Mutating a nanobody against a Methanothrix TPR-repeat protein

Our target was a TPR-repeat protein from Methanothrix: MAKEDTAGYWLNKGNESREMAINEMQNQTAREIFLQEAREAYDKAIEIDPQSASAWFKKGELQIDFLGNYEEALNAFNKSIQINPQFADAWYQKGKTLTGYGDFEEALESYNKSLEINPNSSDAWYWKAGVLAELNRHEEAIPAYDKAIELDPTQASYWLDRGGALNRLNRTEGANASFTRAVELCDEAIEQNPKSIMAWQGKGTAFYHLERLNESIQCFDKVIELAPMYYRSYYYKGKALQDLGREVEAEELFARSKELGGI

The starting binder was this 118-residue nanobody: QVQLVESGGGLVQAGGSLRLSCAASRSGFKILVMGWYRQAPGKQRELVADITNNGVTLYADSVKGRFTIARDNAKNTAYLQMNSLKPEDTAVYYCNAIAEMFYQKELWGQGTQVTVSS

Modelled complex:
Amino acid sequence: MAKEDTAGYWLNKGNESREMAINEMQNQTAREIFLQEAREAYDKAIEIDPQSASAWFKKGELQIDFLGNYEEALNAFNKSIQINPQFADAWYQKGKTLTGYGDFEEALESYNKSLEINPNSSDAWYWKAGVLAELNRHEEAIPAYDKAIELDPTQASYWLDRGGALNRLNRTEGANASFTRAVELCDEAIEQNPKSIMAWQGKGTAFYHLERLNESIQCFDKVIELAPMYYRSYYYKGKALQDLGREVEAEELFARSKELGGI
Amino acid sequence: QVQLVESGGGLVQAGGSLRLSCAASRSGFKILVMGWYRQAPGKQRELVADITNNGVTLYADSVKGRFTIARDNAKNTAYLQMNSLKPEDTAVYYCNAIAEMFYQKELWGQGTQVTVSS
């Protein structure tokens, strides 16, 4: 049997072509050729072995990571799951794909399946909690955030969003503890990289919720310096100014935020 | 997982042109801002150009009129057309993106060397 007669050969070829596309630094045309080669190789692997959950999964990843085709990615993940219903990563990626397009109830089902198979993914717990929060199910979101934090307590976003959910439930003491922990993690990130846009934004957001409004404004000013087109910093600075009673200044920041694509 | 894939750098004569590209995946994130920063040896990283998903652009004063940023939202890809290049443009150019879902995430490419000979 020639090597090119096996699904394994084409799966490896697809993986190699995908890696070449990732590593192509100087030639957009070459990168697109490698992505097309990867797509064709995964399709060939599927043609040879239509029951390869791995080949369907890799096709789905290529679609969502590089080609931006939501429907093709979702179809490929669904086929991977049909072939191997115990493929936690395929359920997880299906959930993230659905979340990105606002299908929150179906995304939640997919994350639950992923976590049933592999309960040790802090990211899967966090995405589940986030979807529950989007569905306004904050009481259910808290245990999921807690699990994400237990598995990886170093992610400031986990603490920030837990704090937000607790605030929605009027659990102010717990929310403030979460926001305080988020500030500490953001400080550690800023020490490692003083130009970290997301660490400054997270710190400012946590200070805003802690009612430390002037400190939050200082953080958002740093974000604006680093990323002047990022509308969220203007929006949150506006909220802090508004809470301080500086309405005219707040209106200017809200207008800038809207101009940049925000609310 | 959201990734940035950069291309387009290299060596060029002064007065020449290069086009950089940067593609972002769509792993459940909305890509709000895409753009480039650059860092010459011994200097701080500086903004070159940004573009929002609704098409608002920002350019550093040093590149206005010479560089053009554009974005293809269907491909989650930004392009930086660099014309009339000068030796002062020599730097590592880093693609940057700000993505959002439940939280905001900053993404950086590995960097692309641009060298402009005199």

The site was mostly helical. Numbering each chain sequentially, rather than by an antibody scheme, the binder's CDR2 gathered around target P228 and M229, CDR1 reached target Y101, W127 and Y231, and CDR3 stretched from target W127 to R232. All the structures and binding outcomes you will meet here were computed, not measured.

The first mutant combined F to Y at position 29 with I to H at position 98, and was predicted to impair binding. In CDR1, either ring lay against target W127. In CDR3, histidine touched target I197, whereas isoleucine had rested on Y230. Losing that hydrophobic contact may have mattered, but the pair could not separate the causes.

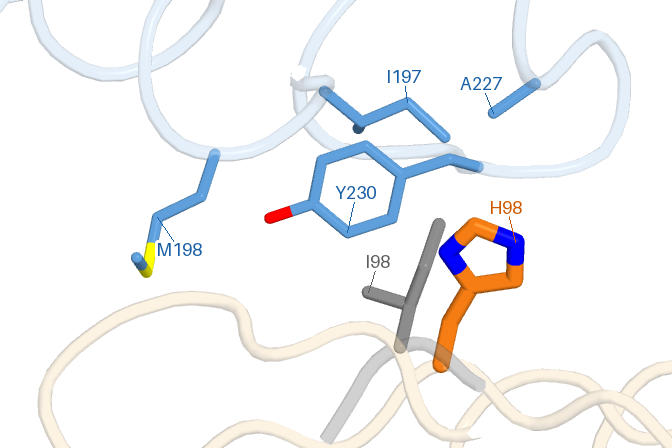
I to H at position 98 near target I197 and Y230, with the old side chain gray, the new one orange and target residues blue. Only one of the repeated predictions is pictured each time, with dashes for its possible hydrogen bonds; some don't hold up in repeat predictions, and the text doesn't count them.

Next came L to W at position 32 and E to Y at position 106, which impaired predicted binding. CDR1 residue 32 still met target Y230 and Y231, and CDR3 residue 106 still met target I197. The larger rings found no new partners, though the contacts did not really explain the decline.

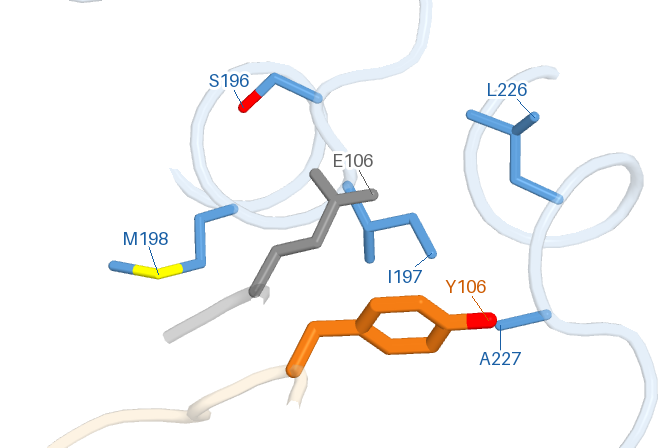
E to Y at position 106, beside target I197, M198 and L226.

Changing V to Y at position 56 was predicted to impair binding severely. This CDR2 valine had sat against target M229, and with tyrosine the nanobody could no longer be placed reliably. Perhaps the ring needed more room than there was.

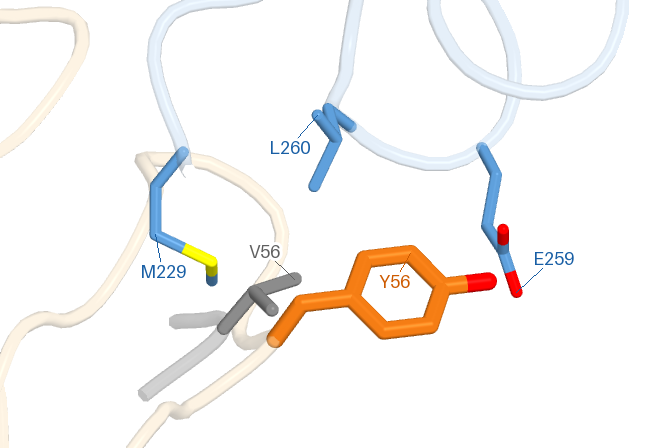
V to Y at position 56, with target M229, E259 and L260.

With E to R at position 100, predicted binding was greatly impaired. The CDR3 glutamate had formed a salt bridge with target R232, and the mutant gave no trustworthy complex. Facing one positive charge with another was the likely trouble.

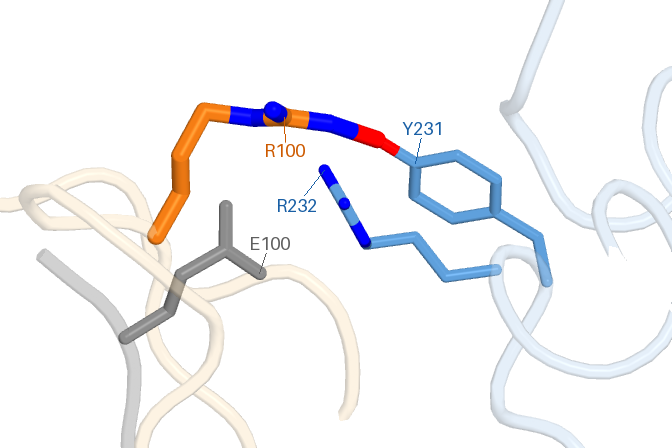
E to R at position 100, near target Y231 and R232.

Back in CDR2, T to F at position 52 was predicted to impair binding sharply. Threonine had touched target M229, while phenylalanine left the binding arrangement uncertain. As at position 56, I would suspect crowding.

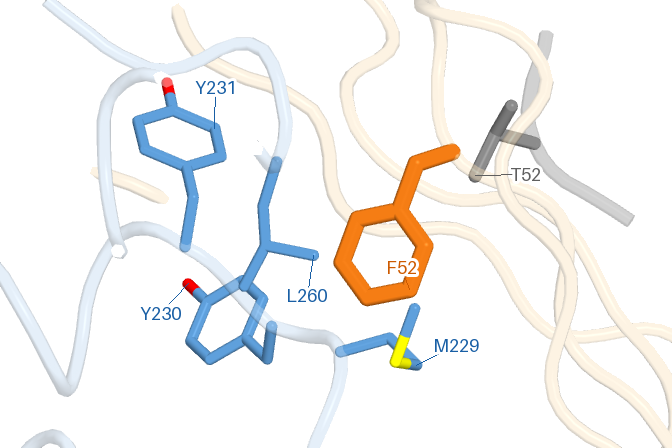
T to F at position 52, among target M229, Y230, Y231 and L260.

G to S at position 28, together with M to F at position 101, heavily impaired modelled binding. The CDR1 glycine had grazed target G100, and the CDR3 methionine had lain across target T99, G100 and W127. No dependable structure emerged. Either glycine's backbone freedom or methionine's pliable side chain might have been missed.

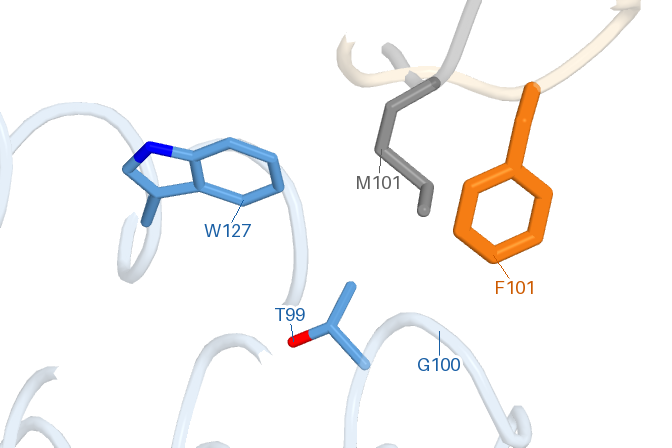
M to F at position 101, with target T99, G100 and W127.

The next mutant carried S to E at position 27 and Q to P at position 104, and was predicted to improve binding greatly. The CDR1 serine had only brushed the target. Glutamate lay against target I64 and made a salt bridge with K96, although it also approached the target's negative D65.

In CDR3, glutamine had touched target M198, Y230 and R232, whereas proline met Q201 and Y230. Binder E100 also gained a hydrogen bond to target Y230. Proline restricts the backbone and may have steadied the loop, but this pair alone could not assign credit. Both mutations went forward in what became the current lead.

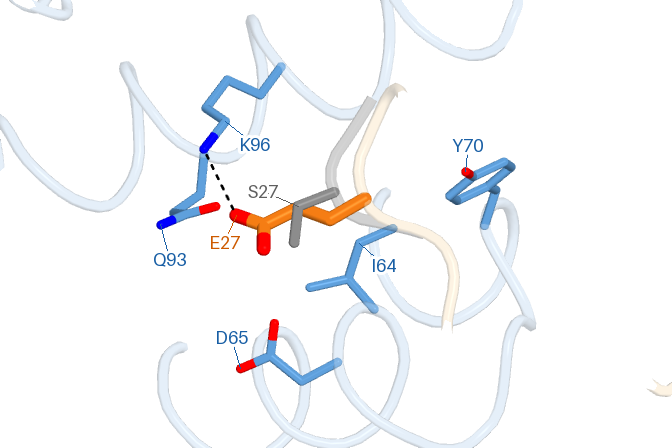
S to E at position 27, near target I64, D65 and K96.

On that background, K to R at position 30 with L to S at position 32 was predicted to impair binding. Both lay in CDR1. Lysine had lacked a steady partner, while arginine hydrogen-bonded to target Y231 and the backbone of G261. Serine kept target Y231 but lost Y230, so the new polar bonds may not have repaid the loss of leucine's hydrophobic cover.

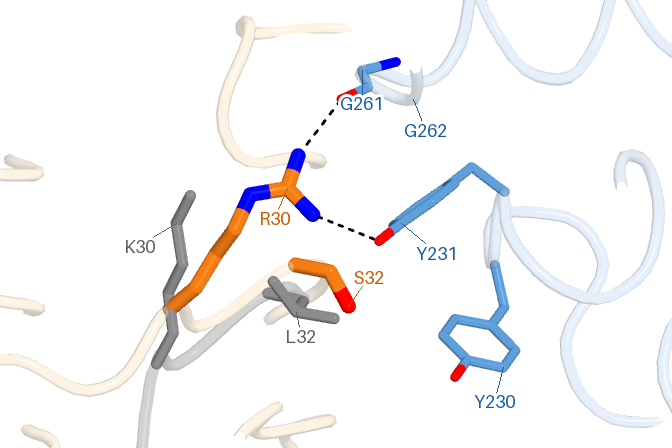
L to S at position 32 and K to R at position 30, with target Y230, Y231 and G261.

Pairing K to R at position 30 with A to M at position 99 left predicted binding essentially unchanged. This time arginine merely skimmed target Y231 and G261, and CDR3 residue 99 had no lasting target contact in either form. Neither mutation was kept from this mutant.

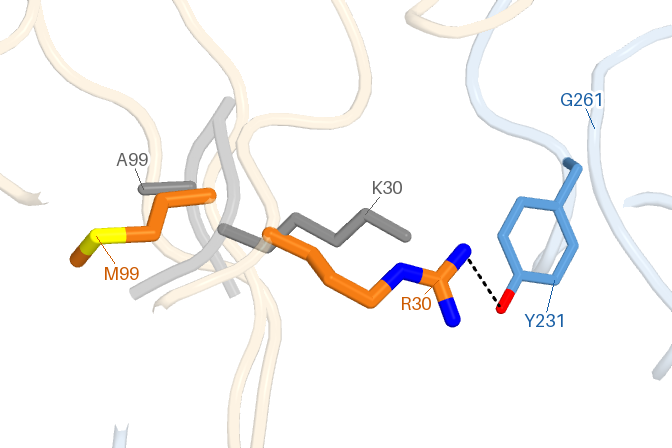
K to R at position 30 and A to M at position 99, with target Y231 and G261.

Then E to S at position 27, with A to M at position 99, was predicted to improve binding, and this mutant became the current lead. Restoring serine gave up the salt bridge to target K96 but removed the like charge beside D65, leaving faint contacts with target T97, G100 and Y101. Binder F29 gained packing against target T99 and G100, while M99 still had no steady partner there. Relief of repulsion was plausible, though neither mutation was isolated. Since the glutamate proved dispensable, P104 looked the likelier source of the earlier gain.

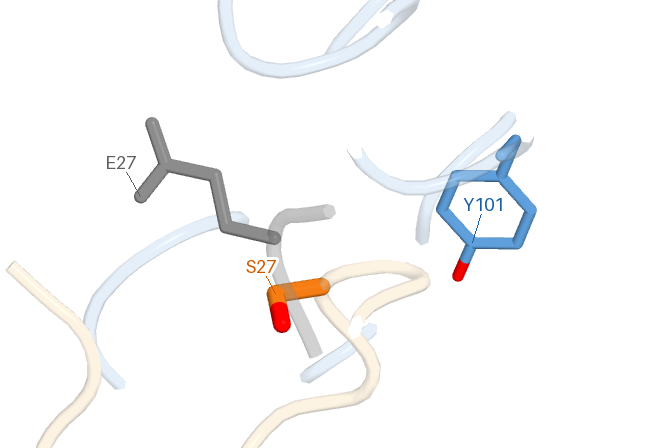
E to S at position 27 near target Y101, with the old binder laid onto the new pose.

F to Y at position 29, now on its own, was predicted to impair binding. Tyrosine kept target W127 but lost phenylalanine's contacts with T99 and G100. The added hydroxyl probably suited this close packing poorly.

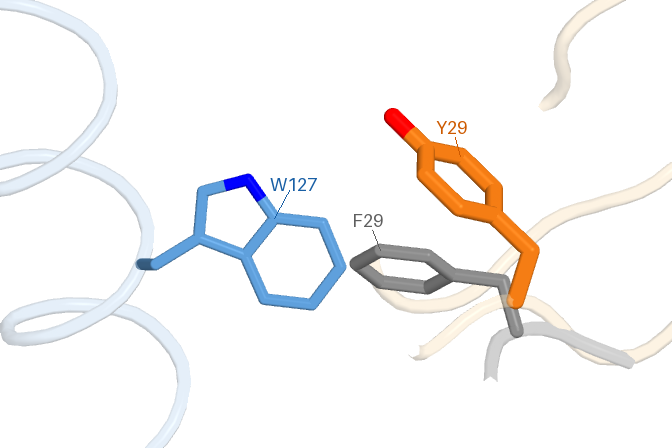
F to Y at position 29 beside target W127, with the old binder laid onto the new pose.

N to G at position 53 improved predicted binding and joined the current lead. The CDR2 asparagine had scarcely reached target L260, and glycine made no steady contact. Elsewhere, binder S25 gained a hydrogen bond to the backbone of target Q63, and binder F102 reached target E134, while some other packing disappeared. Glycine may have eased the loop's turn, but the local contacts offered no explanation.

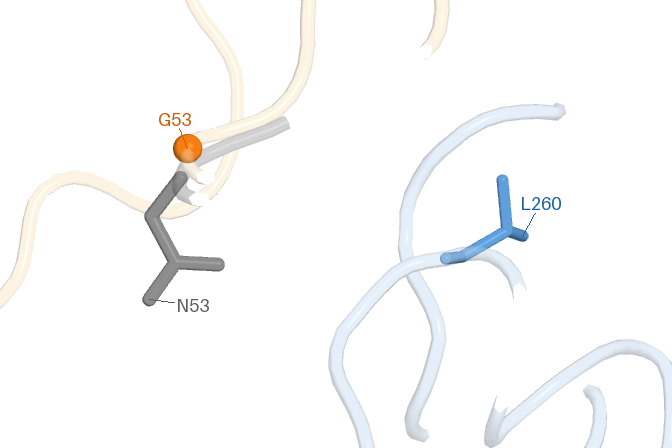
N to G at position 53, near target L260.

For L to F at position 58 with E to D at position 106, the prediction was greatly impaired binding. The CDR2 phenylalanine retained target P228 and M229. Aspartate rested on target I197 and M198, where glutamate had only grazed K195 and I197. Farther away, the binder's framework lost hydrogen bonds to the backbone of target Q63 and D65, suggesting that the nanobody had shifted.

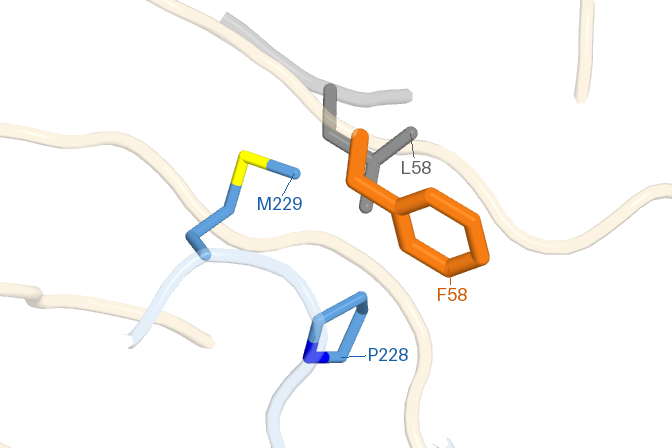
L to F at position 58, against target P228 and M229.

T to I at position 57 plus P to A at position 104 was predicted to impair binding. CDR2 residue 57 hardly touched target M229 either way. Alanine kept proline's contact with target Y230 but lost Q201, and binder E100 lost packing against target R232. That fitted a useful role for proline without proving it.

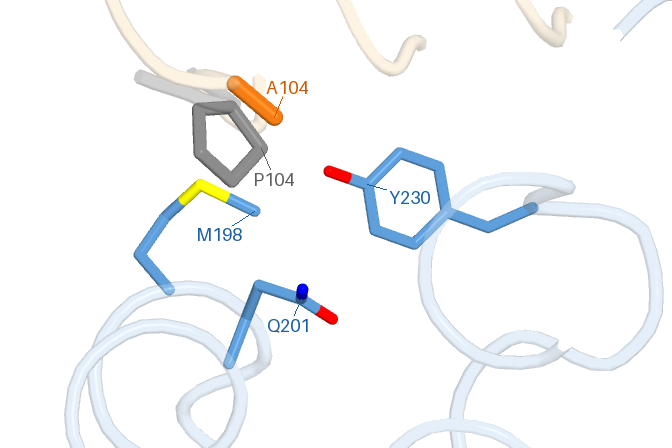
P to A at position 104, with target M198, Q201 and Y230.

Combining G to D at position 28 with Y to R at position 103 impaired computed binding. Aspartate pressed against target I64 and G100, where glycine had lightly touched G100 and Y101. In CDR3, arginine exchanged tyrosine's packing on target Y126 and M198 for a salt bridge with D161. Charges are costly to remove from water, and either might have cost more than it returned.

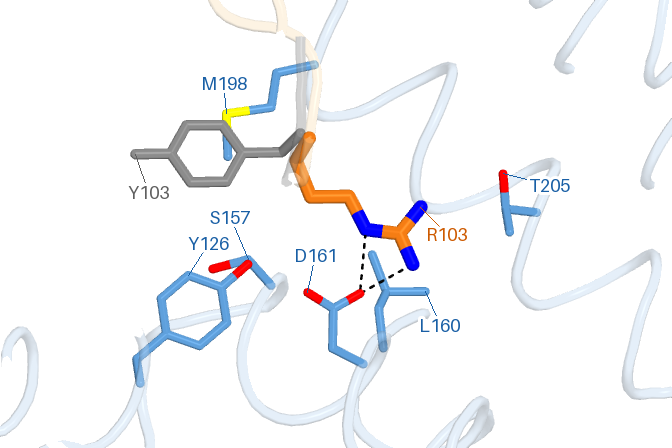
Y to R at position 103, near target Y126, D161 and M198.

L to I at position 58 was predicted to impair binding severely. Both isomers touched target P228 and M229, although binder S25 lost its hydrogen bond to target Q63. The contacts hardly accounted for so large an effect. Taken with the phenylalanine mutant, it suggested that leucine's exact shape mattered.

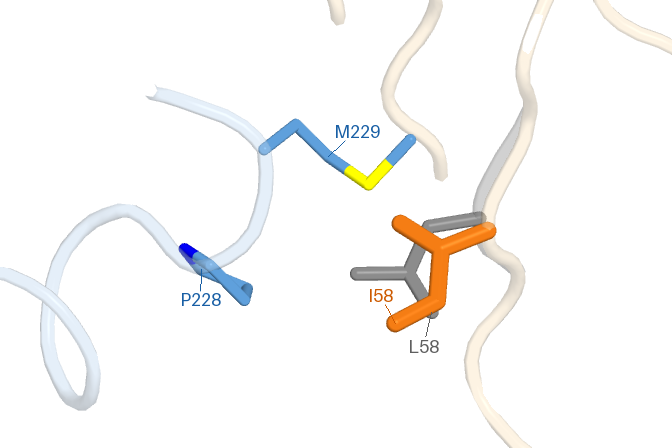
L to I at position 58, beside target P228 and M229.

The best design overall therefore carried N to G at position 53, A to M at position 99 and Q to P at position 104. Its interface was modelled confidently, and it was predicted to bind far better than the start. Here is its sequence: QVQLVESGGGLVQAGGSLRLSCAASRSGFKILVMGWYRQAPGKQRELVADITGNGVTLYADSVKGRFTIARDNAKNTAYLQMNSLKPEDTAVYYCNAIMEMFYPKELWGQGTQVTVSS

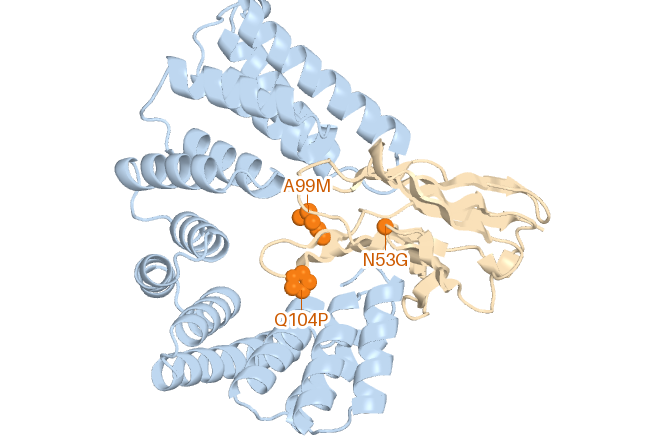
The whole final complex, with the target pale blue, the binder pale orange and side chains that differ from the start as orange spheres.

So what did this target want from a binder? Around target P228 and M229, the predictions favored the modestly sized T52, V56 and L58 of CDR2. Around target W127, they favored hydrophobic F29, M101 and F102, with binder Y103 on target Y126 and M198. Binder L32, I98 and P104 supplied nonpolar cover for target Y230, and the acidic E100 answered target R232. Framework residues, including Q3 and S25, added hydrogen bonds along the target's Q63 to G68 stretch.

The predictions also favored glycine at binder position 53 and, less certainly, small uncharged residues at 27 and 28. They argued against aromatic rings crowding target M229, isoleucine at binder position 58, a hydroxyl on the ring at 29 and a positive charge at 100. An extra salt bridge or hydrogen bond was no guarantee of better predicted binding, especially when hydrophobic packing was lost along the way.